Side-chain requirements of a minibinder against an HxlR-type helix-turn-helix protein

The target is a bacterial HTH hxlR-type domain-containing protein: MRRYANSTSFKRSNCAVACTLDLIGDKWTLLIIRDMFFGKTRYKEFQDSEEGIPTNILTNRLRKLESAGLVAKSPYQKNPVRYEYRLTEAGRSLGPILKSIINWAGEYIPGVRRPKASQTRTTG

The starting design is a minibinder of 69 residues: NSKKLSLKELRKEVKKAFRKARRAYKMNGFSKKQMKKLDKAIEKAKEEITEDMTVLDPLEKMLVYAFSQ

Computed backbone of the complex, before any changes:
Amino acid sequence: MRRYANSTSFKRSNCAVACTLDLIGDKWTLLIIRDMFFGKTRYKEFQDSEEGIPTNILTNRLRKLESAGLVAKSPYQKNPVRYEYRLTEAGRSLGPILKSIINWAGEYIPGVRRPKASQTRTTG
Amino acid sequence: NSKKLSLKELRKEVKKAFRKARRAYKMNGFSKKQMKKLDKAIEKAKEEITEDMTVLDPLEKMLVYAFSQ
């Protein structure tokens, strides 16, 4: 007999935007997802991102993404055991959302589409 | 934040990044149709590499082009 599998547990409301923010709306989670779309699969690769995600946050967010069904992990070596992380079908469906974020930011936030080495800015 | 690469170094790093992304897309189970879109996106992004970019710029272009249309 099956009754519930977390379908009624809303943090604030059942609004789609609110639910999305509760899941991926912090400053780190979409960067991890972005990096998976860029081909990163391993913990150290996410840890080494330019934005410098703190280790405790990275660990927590990967766990949350797995629990939400957006990411799956599997071992790729045994001594010691190490995991790789992959997008699930649901996780892959976030691609168009990332595209929209990139396009919107490129249009409305100056300098976003061309990450800078900041050479011209260091002299100003 | 990241150090500036020469154009030669940038092209080399970007090629490596695209191979890695393509490999990951296959492993993640993207369809043949999506893989075709990715391949076209990679070729388009390669044509747009300029000296003031970092590796992230072509990767972002790749993602945008791959999920357009």

The site centres on target F37 and F38, a neighbouring loop containing G39, and a helical stretch from R92 to I102. Binder helix 1 lies across both phenylalanines and the loop, reaching target E45 and R86, while helix 3 spans the phenylalanines and the helical stretch. All structures and outcomes described here are computational predictions, untested by experiment. Each trial modifies the best design so far, called the parent sequence.

1. Together, L56M and S68E are predicted to be helpful. In helix 3, L56 only grazes target F38 and E50, whereas the flexible methionine settles against F38. E68 gives up serine's marginal contact with target K99. Better packing is a plausible cause, although neither substitution is tested alone. Both are carried forward.

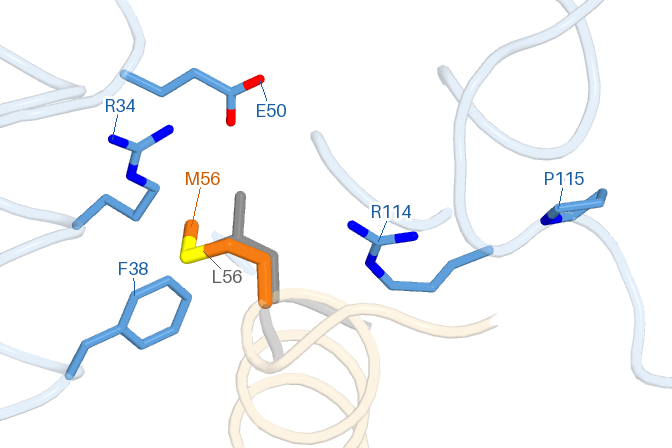
L56M beside target R34, F38 and E50, with the old side chain gray, the new one orange and target residues blue. Each close-up shows one of several predicted models, with close polar atoms joined by dashes; the text counts only contacts that most of the models share.

2. A24N scores below the parent sequence and is discarded. This helix 1 position stays against target G39 and adds hydrogen bonds to target R86 and the M36 backbone. However, binder N28 loses its hydrogen bond to the target L87 backbone, and binder F30 leaves target F37, suggesting that the larger residue displaces useful neighbours.

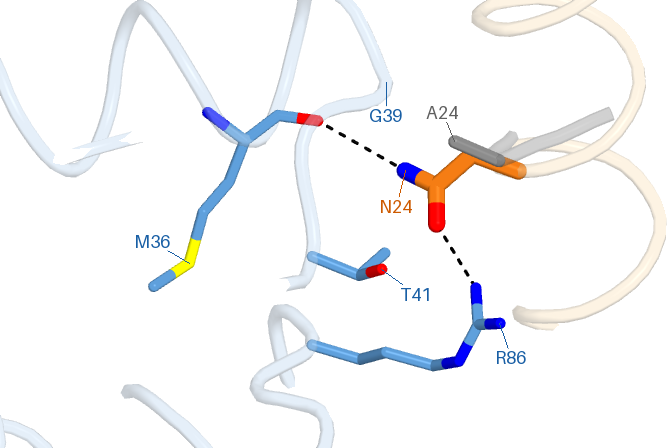
A24N with target M36, G39, T41 and R86.

3. L59V, in helix 3, is expected to hurt, so leucine stays. Valine still meets target F38, but binder A21 no longer does. The shorter, β-branched side chain may alter how the helices enclose this ring.

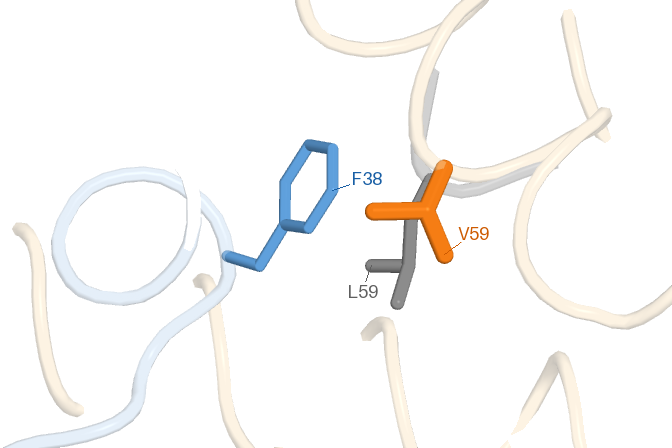
L59V beside target F38.

4. The helix 1 pair M27E and N28S is predicted to be harmless, but is not adopted. Glutamate turns a glancing contact with target R86 into a salt bridge. Serine keeps the backbone hydrogen bond to target R92 but loses asparagine's contacts with target R86 and L87. Gain and loss may cancel.

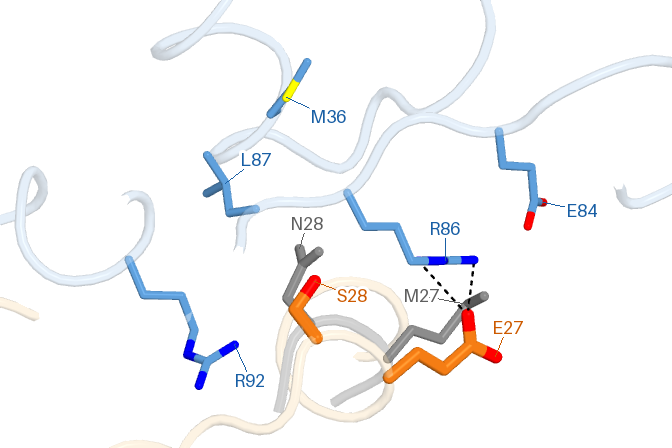
M27E and N28S with target E84, R86, L87 and R92.

5. D52G scores about level with the parent sequence, which is retained. Here the loop aspartate has no stable target partner, and glycine merely brushes target R113. Binder K61 gains contact with target P115, without evident benefit.

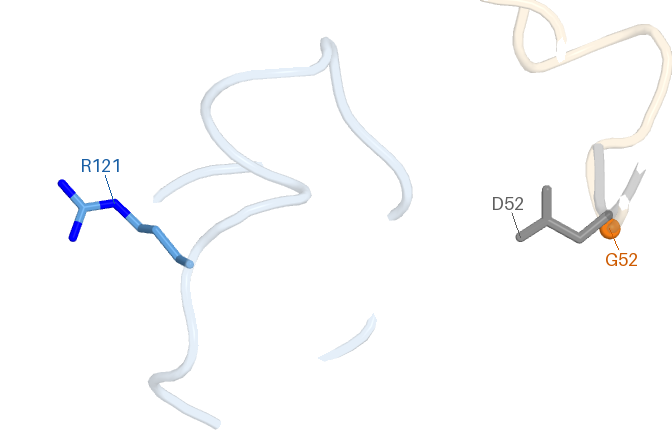
D52G with target R121.

6. Combining N28Q with F67Q is predicted to be harmful, and neither is kept. In helix 3, Q67 retains target G95 and K99 but loses the ring's contacts with target F37 and P96. Q28 lacks the hydrogen bond to target L87, while binder F30 and L63 part from target F37 and K99, respectively. Either substitution could be responsible.

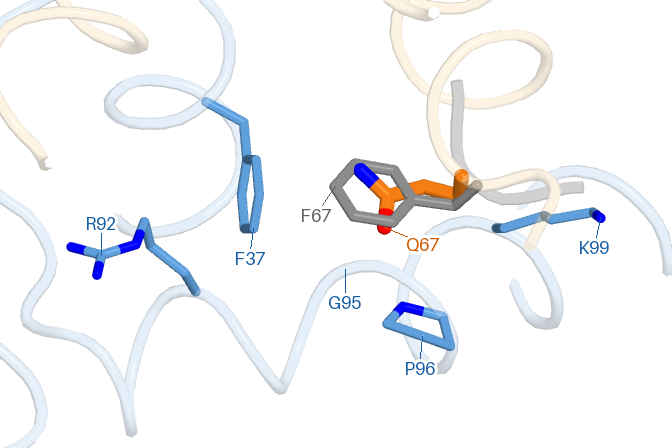
F67Q among target F37, G95, P96 and K99.

7. A24W is expected to hurt and is set aside. Tryptophan extends beyond alanine's partner, target G39, to target M36, F37 and L87. Yet, as with asparagine, binder N28 loses its bond to target L87 and binder F30 loses target F37. That such different residues cause the same disruption suggests a limit on size.

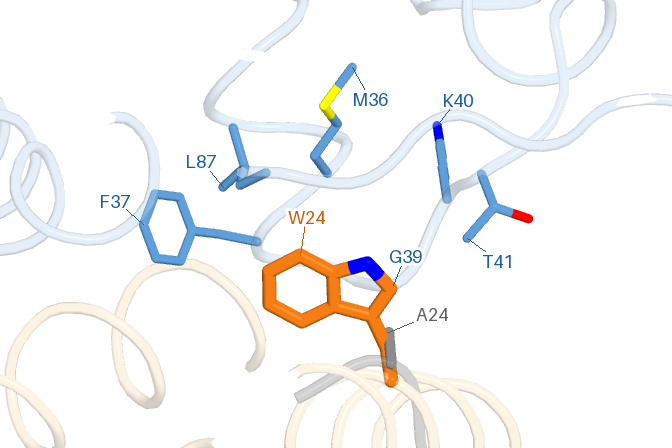
A24W with target M36, F37, G39 and L87.

8. Y25W scores above the parent sequence and is carried forward. Like tyrosine, tryptophan rests against target F37 from helix 1, but it also hydrogen-bonds to that residue's backbone. An indole offers both a broad aromatic face and an NH donor, which may outweigh the lost contact between binder L63 and target K99.

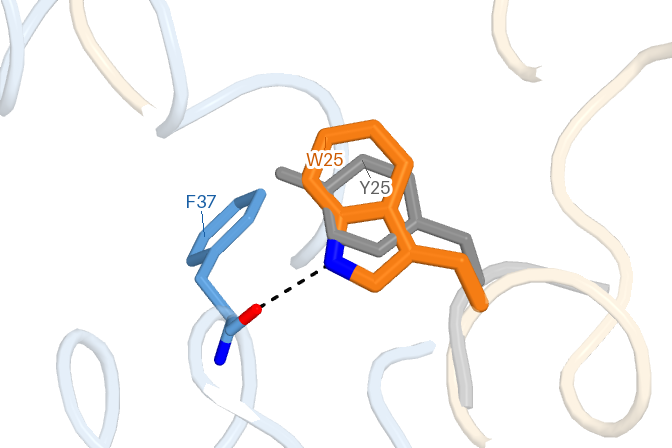
Y25W beside target F37.

9. K61M is expected to help, and joins the parent sequence. The helix 3 lysine has no persistent target contact, whereas methionine lies against target P115. An uncharged, flexible side chain probably suits the nonpolar proline ring better.

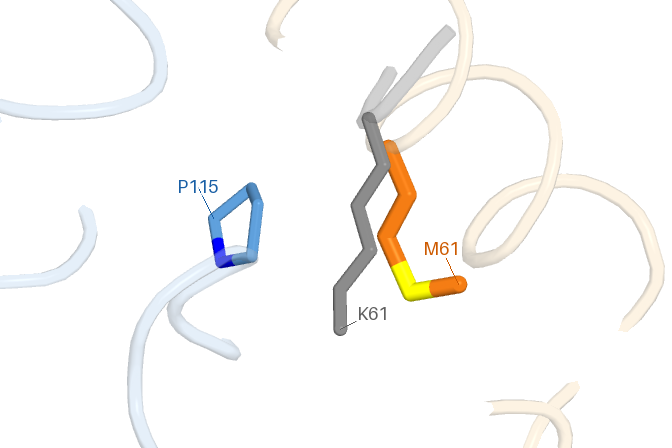
K61M beside target P115.

10. With N1I and A21E, the design scores far below the parent sequence and is dropped. The previously unengaged N terminus just grazes target E50. In helix 1, glutamate replaces an alanine touching target F38 and lies against both F37 and F38; binder K20 also loses target G39, and binder N28 its bond to target L87. Burying charge against aromatic rings is the likelier cause, though it is not isolated.

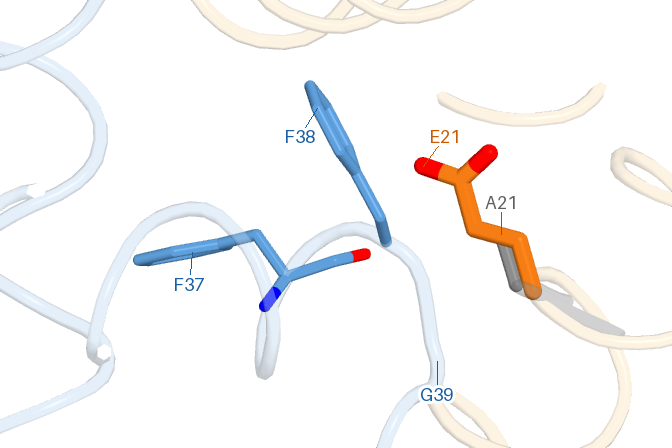
A21E with target F37, F38 and G39.

11. L59F is predicted to be very harmful and is rejected. Contact with target F38 persists, while binder K20 leaves target G39 and binder L63 gains target I102. These shifts do not explain so large an effect, although the rigid ring may fit poorly in leucine's space.

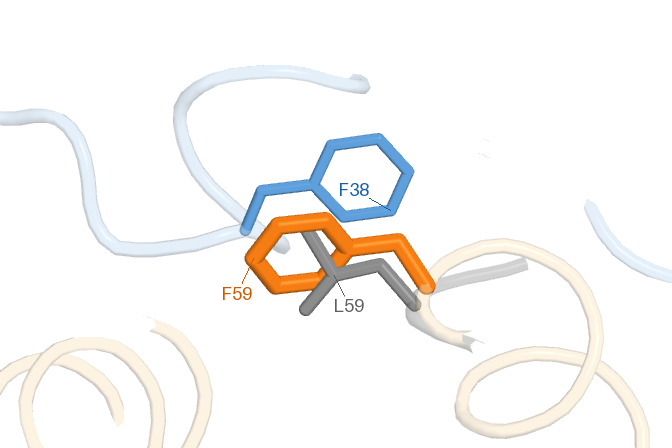
L59F beside target F38.

12. D52Y and F67L together are expected to hurt greatly, and both are discarded. In the parent sequence, D52 now forms a salt bridge with target R113, and F67 covers target F37, G95, P96 and K99. The variant cannot be placed reliably on the target, so its contacts are unknown. Losing the charge, the ring or both could matter.

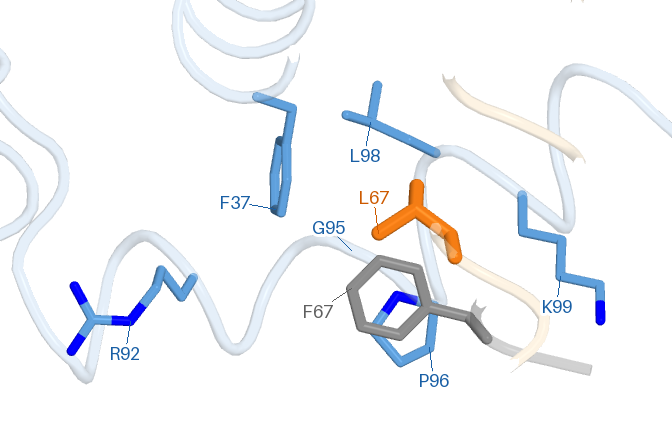
F67L with target F37, G95, P96 and K99.

13. E68Q is predicted to be neutral, and glutamate remains. Near the end of helix 3, both residues only skim target K99, so the negative charge appears to contribute little.

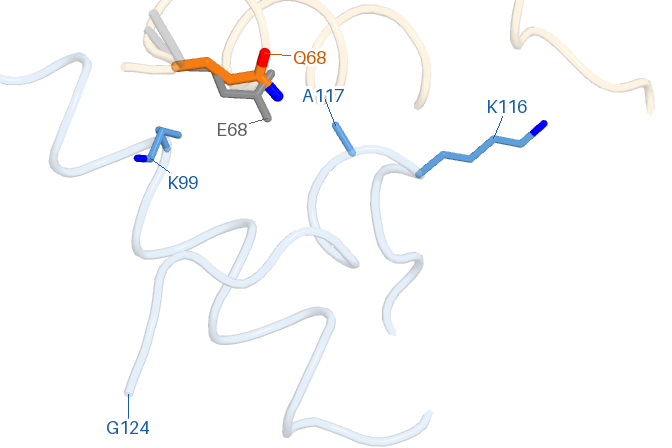
E68Q with target K99, K116, A117 and G124.

14. M61L with E68D scores about the same as the parent sequence and is not adopted. Leucine lacks methionine's steady contact with target P115, and aspartate stays at the fringe of target K99. The P115 contact may therefore be only part of the explanation for K61M; removing lysine could also matter.

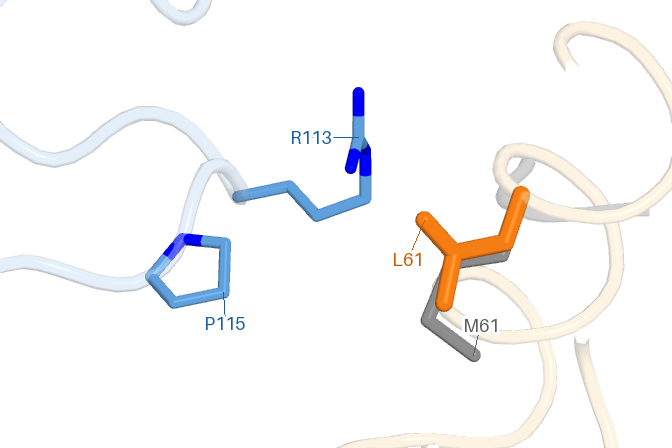
M61L near target R113 and P115.

15. G29T is predicted to be harmful, so glycine is kept. Both residues make only slight contact with target R92, leaving the outcome unexplained by contacts. The loop after helix 1 may need a backbone conformation that glycine adopts more readily.

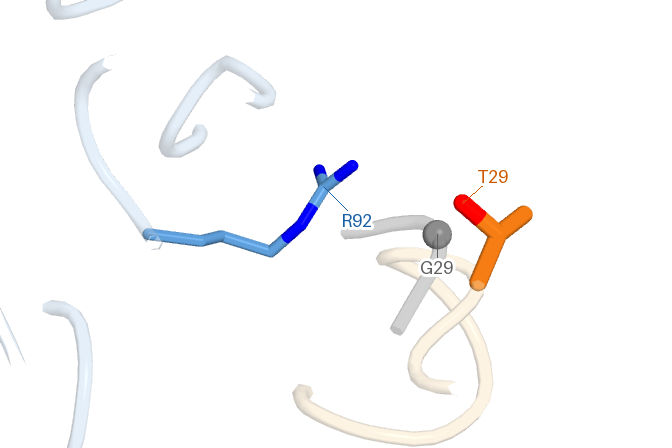
G29T near target R92.

16. L63A scores below the parent sequence and is rejected. From helix 3, leucine reaches target F37, F38 and L98, whereas alanine makes only faint contacts. Binder E60 and V64 gain target F38 and N103, respectively, but apparently cannot replace the missing hydrophobic bulk.

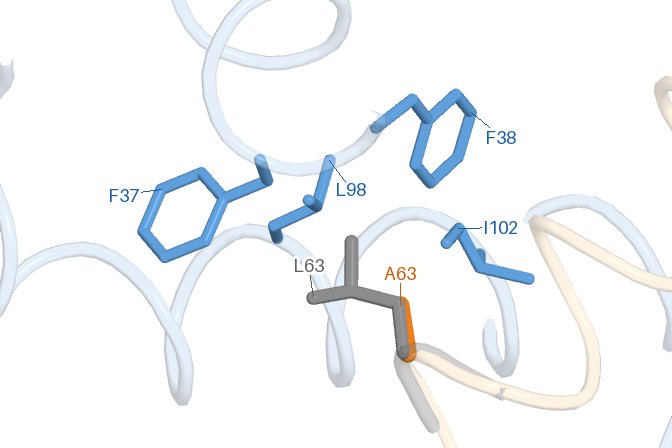
L63A among target F37, F38, L98 and I102.

17. M27Y is expected neither to help nor to hurt, and methionine stays. Tyrosine replaces loose contacts with target T41, E84 and R86 by leaning on R86 and hydrogen-bonding to it. As in trial 4, closer engagement of this arginine from helix 1 brings no net gain.

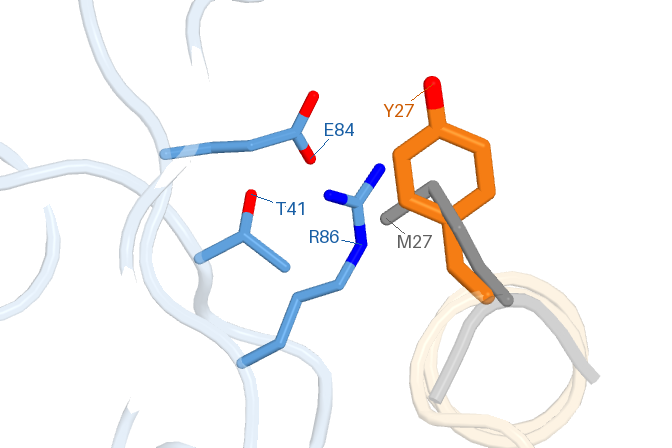
M27Y with target T41, E84 and R86.

The best design carries Y25W, L56M, K61M and S68E, scores far above the starting design, and has a confidently predicted interface: NSKKLSLKELRKEVKKAFRKARRAWKMNGFSKKQMKKLDKAIEKAKEEITEDMTVMDPLEMMLVYAFEQ

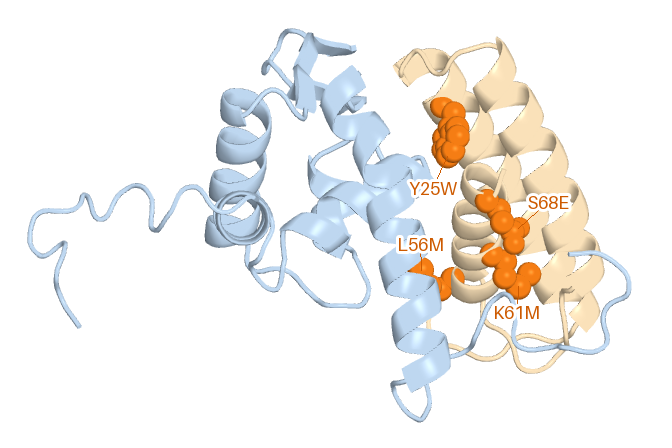
The final complex, with the target pale blue, the binder pale orange and side chains that differ from the start as orange spheres.

The predictions favor a closely fitted hydrophobic surface around target F37 and F38. On the binder, this means tryptophan at 25, which combines packing with a hydrogen bond to the target backbone, and leucines at 59 and 63. Phenylalanine at 67, methionine at 56 and alanine at 21 also appear suitable, although their evidence comes from paired substitutions. Alanine at 24 and glycine at 29 are preferred, perhaps because they let binder N28 and F30 sit properly against the target. At the periphery, a nonpolar residue at 61 is favored near target P115, and binder D52 and D57 pair with target R113, though the value of those salt bridges is not established. Binder positions 27 and 68 tolerate the alternatives tried.

The predictions disfavor enlarging binder residue 24, replacing L59 with a smaller or bulkier side chain, truncating L63, placing threonine at 29 and, probably, putting charge at 21 or removing the ring at 67. On this surface, added contacts are not expected to help when they unseat the packing and hydrogen bonds around target F37.